Biochemist: The target is a ferritin-like domain-containing protein from Candidatus Vogelbacteria bacterium.

Target sequence: MQNTNDDARKSLINLLKMAHSGELAAILAYEGHALAVFDEQEKRDIRKIQNEEVVHRNKVKQILGKLGESPSLVREMYMWLIGSVVGLVCLLTKYLPTSWFFAMYGAGKLEANNILEYSHAAQFAVKAGLPQLVPELMEMSAVEAQHEEYFHKKTASHFLGGYIPLWRH

Starting minibinder: DDDDDDDDDEEEDENIIRSIQRGQFEWLLIQLLQLLIAAEFVAEKNGGSEKVIKLIRFLIKIILKLIKIFNAFDEFDEEKFRKLRK

Structure prediction before any mutation:
């Protein structure tokens, strides 16, 4: 029982460190993505989603702090690079005919992954004897689900959606 | 259906974490694929050398194989997609 709690706590911490760095990558990528879309409403939508990821990253940092942990410098560094590359690709290819679709498609798959990330973090919190964390973690998962639905609708409405399999919704 | 509690829980937790990490890596691979598709389009439109175009197509095939390992784009038809750009 005590060893199982300690293992679940380690899994929770590991996953939260992944979430913190993953949100950094998303924030950087959405900067390039928002600059790459031509539609002004889509720019505002992506900026709103980006700001919500900033909020999530701050909340994850606070939860880690309550657990006596801090973000992983190594994960932050490589996810900074990944997010920067993704954002730069979106921006540099913005005038090319497939860029809009792949930017929306990639974002949707990332957000689908984030839904699972926070819902599994909540499951780990229960196993770790920290059920007080569940409401906030599940709220973050629900926000990621709203992001995923936004991007899913965008990609599902595009003709390339018939040739490239969409993620499970 | 595995019924062993402690061993199954620990292995399942590790698989969940690996799955989340794979999704982040797949996201990068998708954007690299988009970059290569864009590069192929630019090279074809601007009369780029046939050697460069063949190299880009080869790299696209490698990226598609890597993405297939992560269970994405199983049904992607590269030649049909290329025809749509014309």
């Amino acid at each position: 029982m005590q060893n199982t709690n300690d293992d679940a706590r380690k899994s929770l911490i590991n996953l939260l460190k992944m979430a913190h760095s993953g949100e950094l990558a998303a924030i950087l990528a959405y900067e390039g993505h928002a600059l790459a879309v031509f539609d002004e409403q889509e720019k505002r939508d992506i900026r709103k989603i980006q700001n919500e990821e900033v909020v999530h990253r701050n909340k994850v940092k606070q939860i880690l702090g309550k657990l006596g942990e801090s973000p992983s410098l190594v994960r932050e560094m490589y996810m900074w690079l990944i997010g920067s590359v993704v954002g730069l690709v979106c921006l540099l290819t913005k005038y090319l005919p497939t860029s809009w679709f792949f930017a929306m498609y990639g974002a949707g798959k990332l957000e689908a992954n984030n839904i699972l990330e926070y819902s599994h973090a909540a499951q780990f919190a229960v196993k770790a004897g920290l059920p007080q964390l569940v409401p906030e973690l599940m709220e973050m998962s629900a926000v990621e689900a709203q992001h995923e639905e936004y991007f899913h609708k965008k990609t599902a409405s595009h003709f390339l959606g018939g040739y490239i399999p969409l993620w499970r919704h | 259906d595995d019924d062993d509690d402690d061993d199954d829980d620990e292995e399942e937790d590790e698989n969940i974490i690996r799955s989340i990490q794979r999704g982040q890596f797949e996201w990068l691979l998708i954007q690299l694929l988009q970059l290569l598709i864009a590069a192929e389009f630019v090279a074809e439109k601007n009369g780029g050398s046939e050697k460069v175009i063949k190299l880009i197509r080869f790299l696209i095939k490698i990226i598609l194989k890597l993405i297939k390992i992560f269970n994405a784009f199983d049904e992607f038809d590269e030649e049909k997609f290329r025809k749509l750009r014309k």

All structures and binding effects here are computed predictions, not measurements.

The first mutant changes binder Trp27 to Leu, Gln31 to His and Gln34 to Asn. Trp27 nestles among target Ala25, Ala29, Ile82, Val86, Gly106 and Leu110; the glutamines hydrogen-bond to the target's Phe102 backbone and Thr93, respectively. How is the favourability of binding affected?

Structural biologist: It is predicted to fall sharply. The binder shifts, Leu27 reaches only target Lys109 and Leu110, and those hydrogen bonds disappear. Leucine probably underfills the tryptophan's pocket, though the mutations' effects can't be separated.

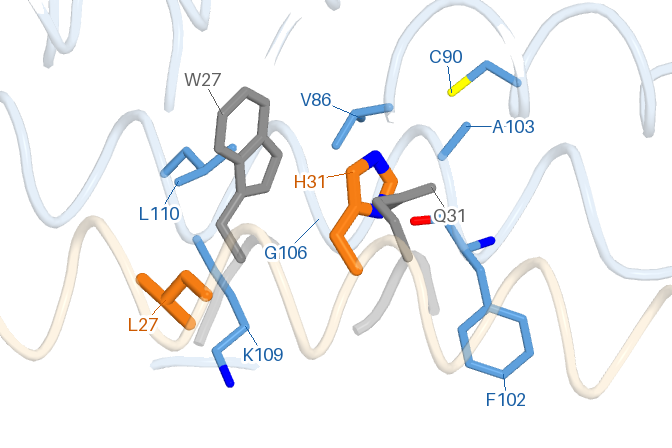
Trp27 to Leu and Gln31 to His, old side chains gray and new orange, with target Val86, Gly106 and Leu110 in blue. Only one of the repeated predictions is pictured each time, with dashes for its possible hydrogen bonds; the text counts only contacts that most of the models share.

Biochemist: Binder Gln21 touches target Met18, Gln24 touches target Met79, and loop residue Asp74 grazes target Pro165. Would Gln21 to Gly, Gln24 to Asn and Asp74 to Val hurt binding?

Structural biologist: Yes, they're predicted to hurt badly. Asn24 gains a hydrogen bond to target Asn113, but Gly21 offers little contact and Val74 nothing lasting. Glycine may also loosen the binder's first helix.

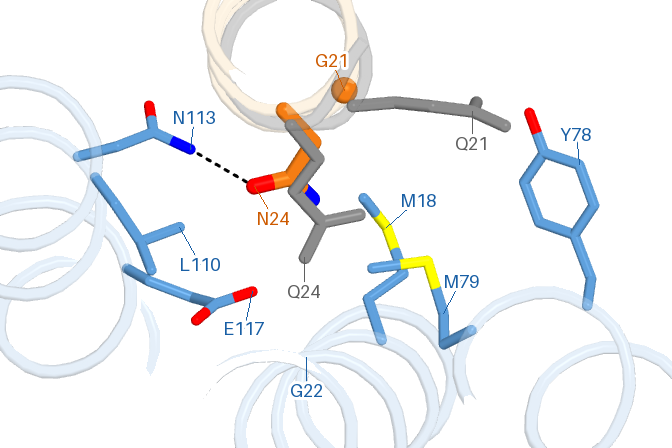
Gln24 to Asn and Gln21 to Gly, with target Met18, Met79 and Asn113.

Biochemist: Binder Ile20 sits against target Leu15, Met18, Asn113, Leu116 and Glu117, and Gln31 against target Val86. Is Ile20 to Tyr with Gln31 to Ile an upgrade?

Structural biologist: No, it's a large predicted downgrade. The binder can't be placed reliably, so the new contacts are unknown. Tyrosine may be too bulky for the isoleucine's niche.

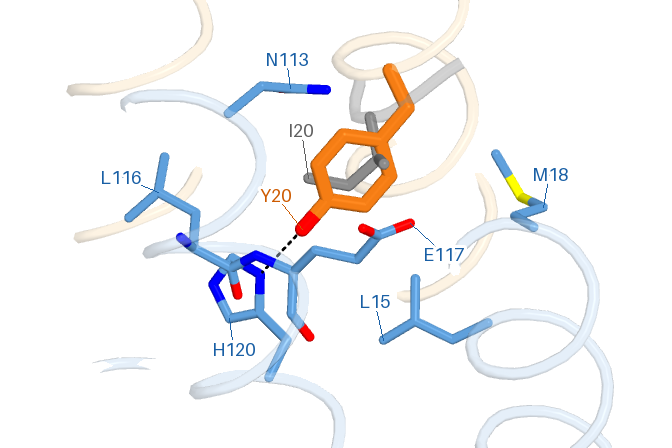
Ile20 to Tyr, with target Leu15, Met18 and Leu116.

Biochemist: Binder Asp13 touches target Phe124 and forms a salt bridge with target Lys127, while Ile37 meets target Phe102. Asp13 to Asn with Ile37 to Phe: good idea or bad?

Structural biologist: Good idea: predicted affinity rises, making this the running best. Asn13 keeps the packing without the salt bridge, and Phe37 only brushes target Phe102, so local contacts don't explain the gain. New hydrogen bonds, from binder Asp6 to target Thr4 and binder Gln34 to target Thr98, may contribute.

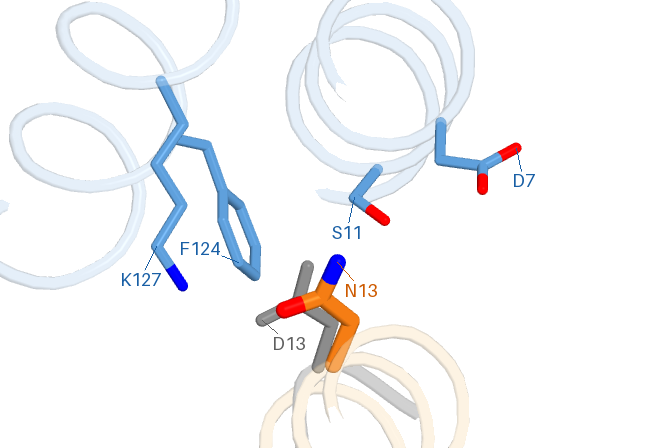
Asp13 to Asn, with target Phe124 and Lys127.

Biochemist: Binder Ile30 rests on target Tyr105 and Lys109, and Phe37 skims target Phe102. Does Ile30 to Ala with Phe37 to Leu bind more poorly than the running best?

Structural biologist: Yes, far more poorly in the predictions. Leu37 settles against target Phe102, but Ala30 makes no stable contact, and binder Phe81 loses target Thr98 and Leu160. Alanine is probably too short to span the gap.

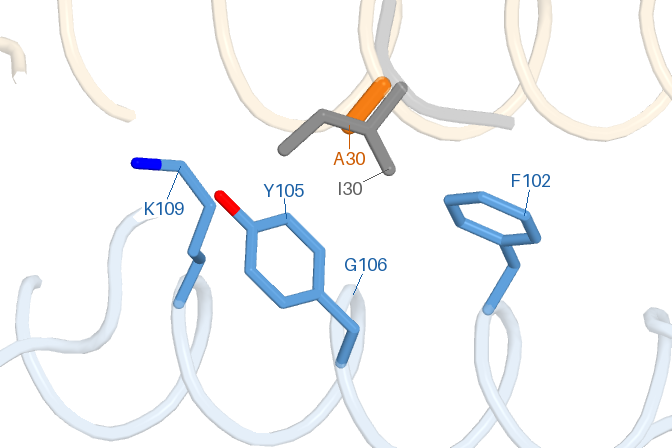
Ile30 to Ala, with target Tyr105 and Lys109.

Biochemist: Binder Asn13 lies against target Phe124, and Trp27 occupies its pocket. Does Asn13 to Asp with Trp27 to Leu make the binder stick better?

Structural biologist: No, modelled binding worsens. The salt bridge to target Lys127 returns, but Leu27 retains only target Leu110. Again, the broad indole ring looks hard to replace with a smaller side chain.

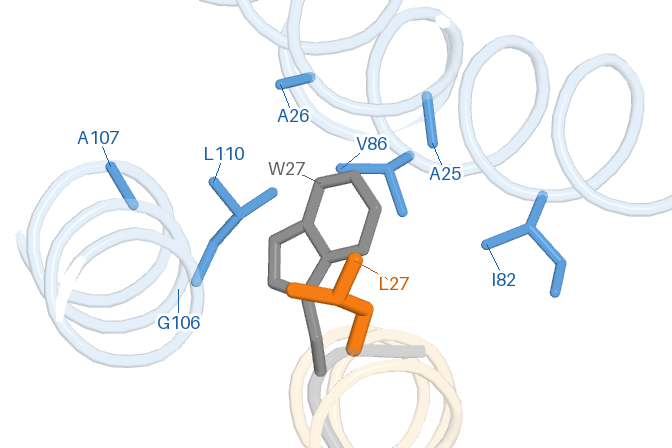
Trp27 to Leu, with target Ile82, Val86 and Leu110.

Biochemist: Binder Gln34 hydrogen-bonds to target Thr98, and Arg85, in the third helix, touches target Pro97 and Thr98. How do Gln34 to Trp and Arg85 to Leu affect the favourability of binding?

Structural biologist: It is computed to go down. Trp34 packs widely and hydrogen-bonds to target Thr93, but binder Ala38 loses that threonine, and Leu85 scarcely reaches the target. The large ring may displace its neighbours.

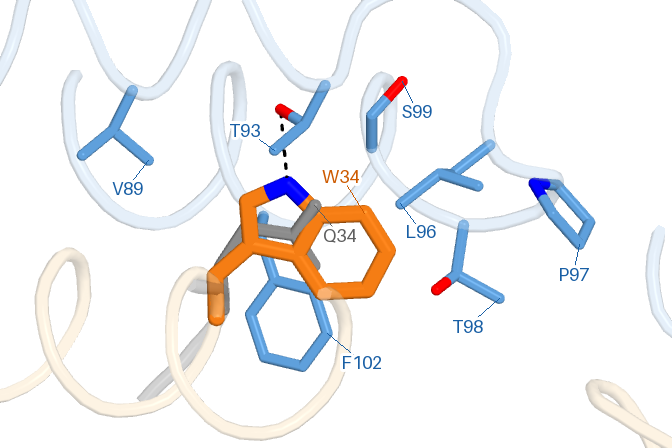
Gln34 to Trp, with target Thr93, Leu96, Ser99 and Phe102.

Biochemist: Binder Asp9 grazes target Thr4, Glu26 pairs with target Lys109, and Arg85 meets target Pro97 and Thr98. Would Asp9 to Ile, Glu26 to Asp and Arg85 to Phe hurt?

Structural biologist: Yes, they're expected to. Phe85 keeps the arginine's partners, Ile9 has no lasting contact, and the shorter Asp26 loses the salt bridge in this mutant. That loss may matter, but it isn't isolated.

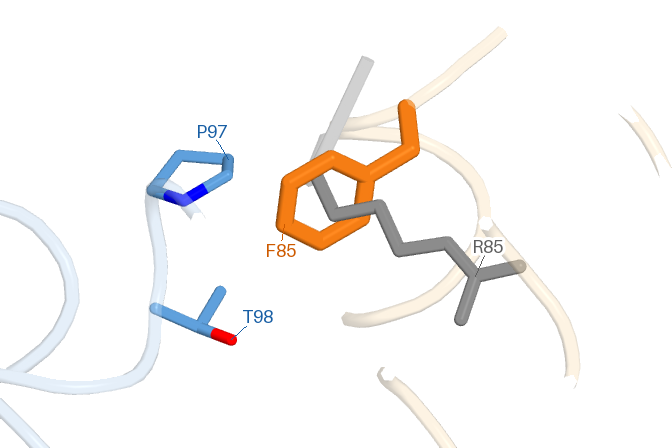
Arg85 to Phe, with target Pro97 and Thr98 and the old binder overlaid on the new pose.

Biochemist: Binder Gln34 contacts target Thr98, Ser99 and Phe102, Arg85 is as before, and Lys61, in the second helix, has no regular target partner. Are Gln34 to Ser, Lys61 to Pro and Arg85 to Phe an upgrade?

Structural biologist: No, a predicted downgrade. Ser34 keeps only target Phe102, losing the hydrogen bond, while Phe85 preserves its position's contacts. Proline, lacking a backbone amide hydrogen, could also disrupt the helix.

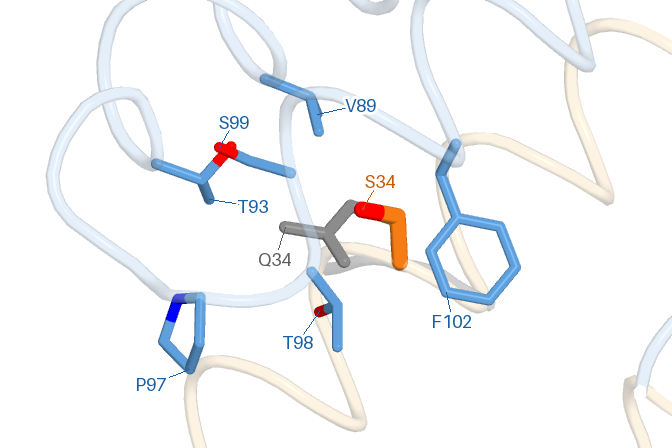
Gln34 to Ser, with target Thr98, Ser99 and Phe102.

Biochemist: Binder Glu26 pairs with target Lys109, Gln34 bonds to target Thr98, and Ala38 touches target Thr93 and Leu96. Glu26 to Asp, Gln34 to Asn and Ala38 to Asp: good idea or bad?

Structural biologist: Good idea: computed affinity rises, and this becomes the running best. Asn34 hydrogen-bonds to target Thr93 and Ser99, Asp38 also bonds to that serine, and Asp26 holds the salt bridge this time. Binder Trp27 now reaches target Tyr30 and His33. Short polar side chains seem to suit the target's hydroxyls, but Asp26 and Asn34 each appeared in losing mutants, so the combination probably matters.

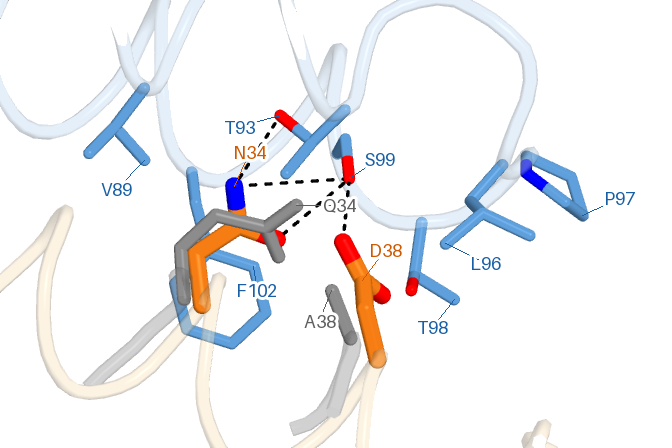
Gln34 to Asn and Ala38 to Asp, with target Thr93, Leu96 and Ser99.

Biochemist: Binder Gln24 hydrogen-bonds to the target's Met18 backbone, Phe25 touches target Ile82, and the backbone of Asn71 bonds to target Lys109. Do Gln24 to Glu, Phe25 to Ile and Asn71 to Asp weaken binding?

Structural biologist: Yes, greatly, by prediction. Asp71 keeps its backbone bond, but Ile25 loses contact, and Glu24 gives up its hydrogen bond and sits near target Glu117. Repulsion between those acids plausibly adds to the cost.

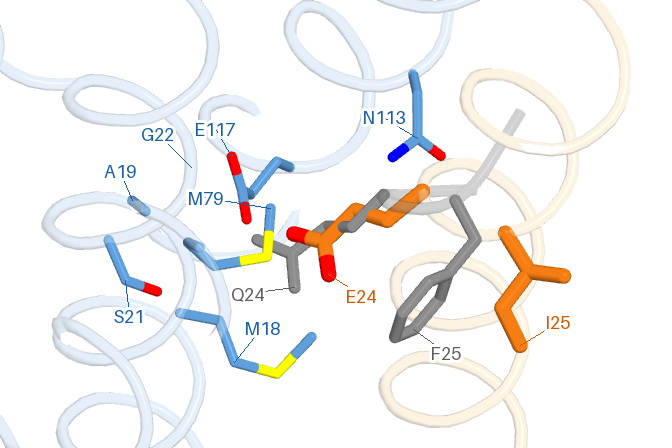
Gln24 to Glu and Phe25 to Ile, with target Met18, Met79 and Glu117.

Biochemist: Binder Asp5 has no persistent contact, while loop residue Phe76 lies against target Phe102 and Ile164. Does Asp5 to Ala with Phe76 to Leu make it stick better?

Structural biologist: No, predicted binding is worse. Leu76 keeps only target Ile164, and binder Asp74 loses its backbone hydrogen bond to target Tyr105. The aromatic ring probably helps seat this loop.

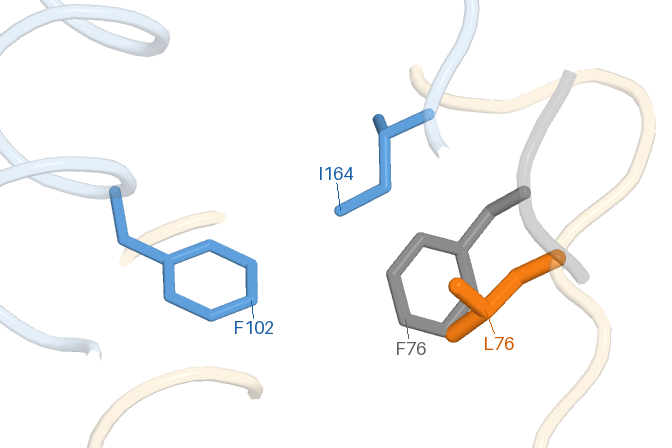
Phe76 to Leu, with target Phe102 and Ile164.

Biochemist: Binder Asn13 touches target Phe124, and Leu84 meets target Leu160 and Tyr163. What do Asn13 to Tyr and Leu84 to Met do to the favourability of binding?

Structural biologist: It drops steeply in the model. Tyr13 adds contacts, including target Asp7 and Ser11, and Met84 trades target Leu160 for Phe159. Meanwhile, binder Asp26 loses its salt bridge. Accommodating the new side chains may disturb the middle of the interface.

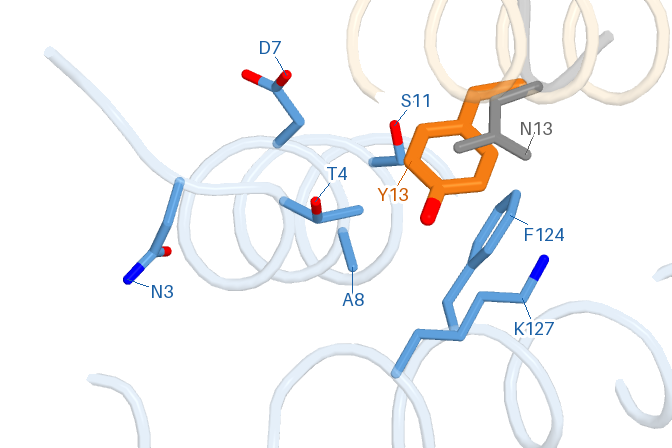
Asn13 to Tyr, with target Asp7, Ser11, Phe124 and Lys127.

Biochemist: Binder Phe25, Leu35 and Lys80 rest on target Ile82, Val89 and Tyr163, respectively. Would Phe25 to Gln, Leu35 to His and Lys80 to Arg hurt?

Structural biologist: Yes, the predicted damage is large. Gln25 just grazes target Tyr78, His35 hardly reaches target Thr93, and Arg80 finds no stable partner. Polar replacements probably cover the target's greasy Ile82 and Val89 poorly.

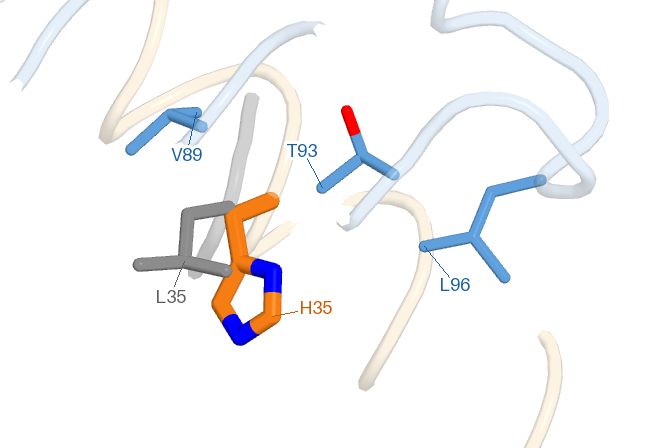
Leu35 to His, with target Val89, Thr93 and Leu96.

Biochemist: Binder Asp9 now lacks a consistent contact, and Gln31 touches target Val89 and Cys90. Is Asp9 to Asn with Gln31 to Phe an upgrade?

Structural biologist: No, it's a modelled downgrade. Asn9 brushes target Thr4, and Phe31 meets target Val86, Cys90, Ala103 and Gly106, but binder Trp27 loses target Tyr30 and His33. The added ring may nudge that tryptophan, one helical turn away.

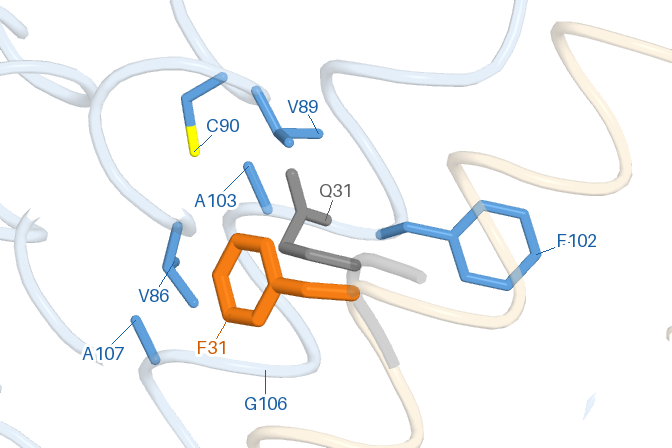
Gln31 to Phe, with target Val86, Cys90, Ala103 and Gly106.

Biochemist: In the running best, neither Asp9 nor Arg85 holds on to the target. Asp9 to Ile with Arg85 to Phe: good idea or bad?

Structural biologist: Bad idea; predicted binding drops heavily. Ile9 stays unengaged and Phe85 gains target Pro97 and Thr98, while binder Trp27 again loses target Tyr30 and His33. Contacts at the mutated positions don't explain so large a fall.

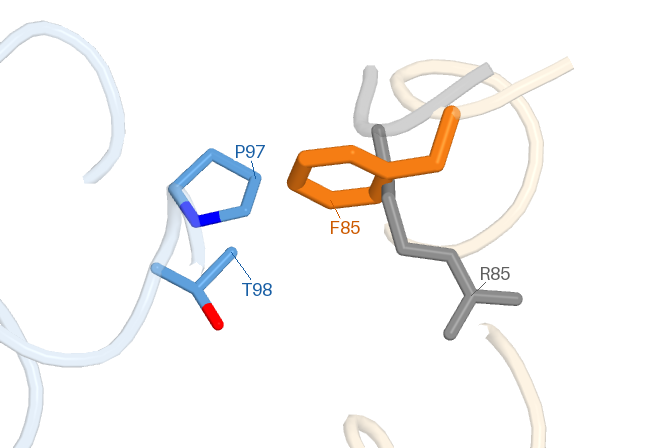
Arg85 to Phe, with target Pro97 and Thr98.

Biochemist: Binder Leu35 touches target Val89, while Phe73 and Phe76 share target Phe102 and Ile164. Does a mutant with Leu35 to Ile, Phe73 to Tyr and Phe76 to Asn bind more poorly?

Structural biologist: Yes, much weaker binding is expected. Ile35 keeps its partner, but both loop positions disengage and the binder shifts. The added polarity probably suits that hydrophobic patch badly.

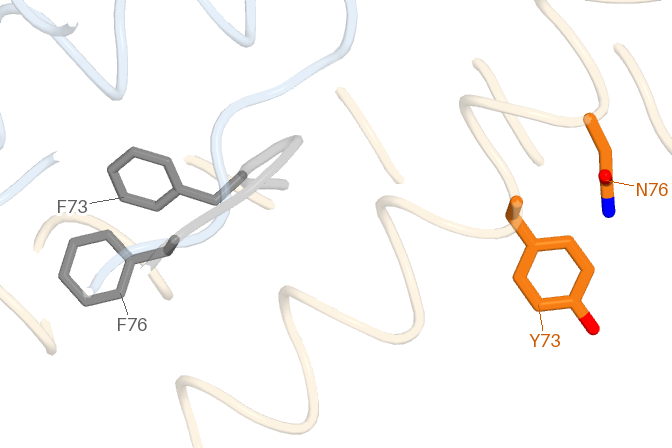
Phe73 to Tyr and Phe76 to Asn, with the old binder overlaid on the new pose and no target residue near enough to draw.

Biochemist: Binder Asp38 hydrogen-bonds to target Ser99, and those same phenylalanines cover target Phe102 and Ile164. Do Asp38 to Leu, Phe73 to Met and Phe76 to Leu make it stick better?

Structural biologist: No, computed binding is far worse. Leu38 still touches target Thr93 and Leu96 but cannot make the hydrogen bond. Met73 and Leu76 lose contact as the binder moves, suggesting the loop needs ring shape as well as hydrophobicity.

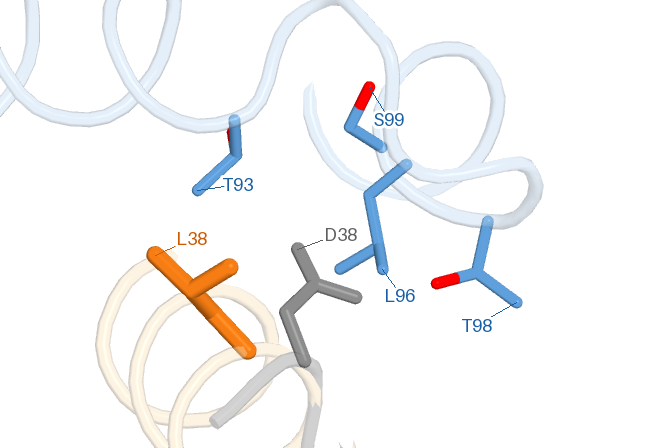
Asp38 to Leu, with target Thr93, Leu96 and Ser99.

Biochemist: Which design is best overall?

Structural biologist: The one carrying Asp13 to Asn, Glu26 to Asp, Gln34 to Asn, Ile37 to Phe and Ala38 to Asp. It is predicted to bind far better than the start, with a confidently modelled interface.

Its sequence: DDDDDDDDDEEENENIIRSIQRGQFDWLLIQLLNLLFDAEFVAEKNGGSEKVIKLIRFLIKIILKLIKIFNAFDEFDEEKFRKLRK

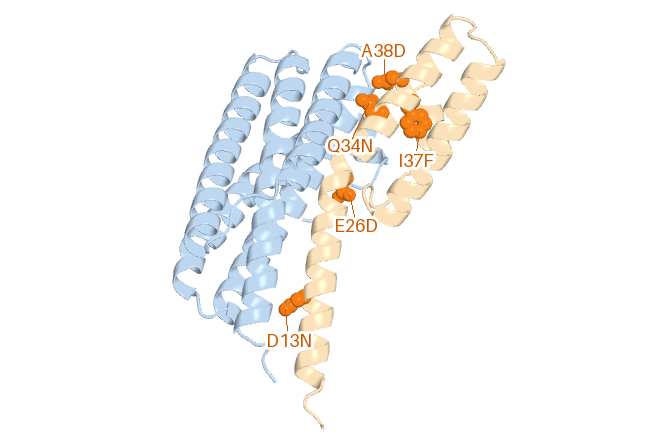
The final complex, target pale blue and binder pale orange, with side chains that differ from the start as orange spheres.

Biochemist: What does this target want from a binder?

Structural biologist: The mutations came in groups, so individual preferences are inferences. Along the binder's first helix, the predictions favor fitted hydrophobic side chains: Ile20 against target Leu15 and Met18, Trp27 between target Val86 and Leu110, Ile30 on target Tyr105, and Phe25 and Leu35 over target Ile82 and Val89. In the loop, they favor Phe73 and Phe76 on target Phe102 and Ile164, supported by the third helix's Phe81 and Leu84 on target Leu160.

They also favor well-placed polar groups: neutral Gln24 near target Glu117, an acid at position 26 that reaches target Lys109, and Asn34 with Asp38 at target Thr93 and Ser99.

They disfavor shrinking the hydrophobic anchors or making them polar, adding negative charge at binder position 24, and putting glycine or proline into helices. Mutants with large rings at binder positions 13, 20, 31, 34 or 85 also fare worse, even where the ring gains contacts.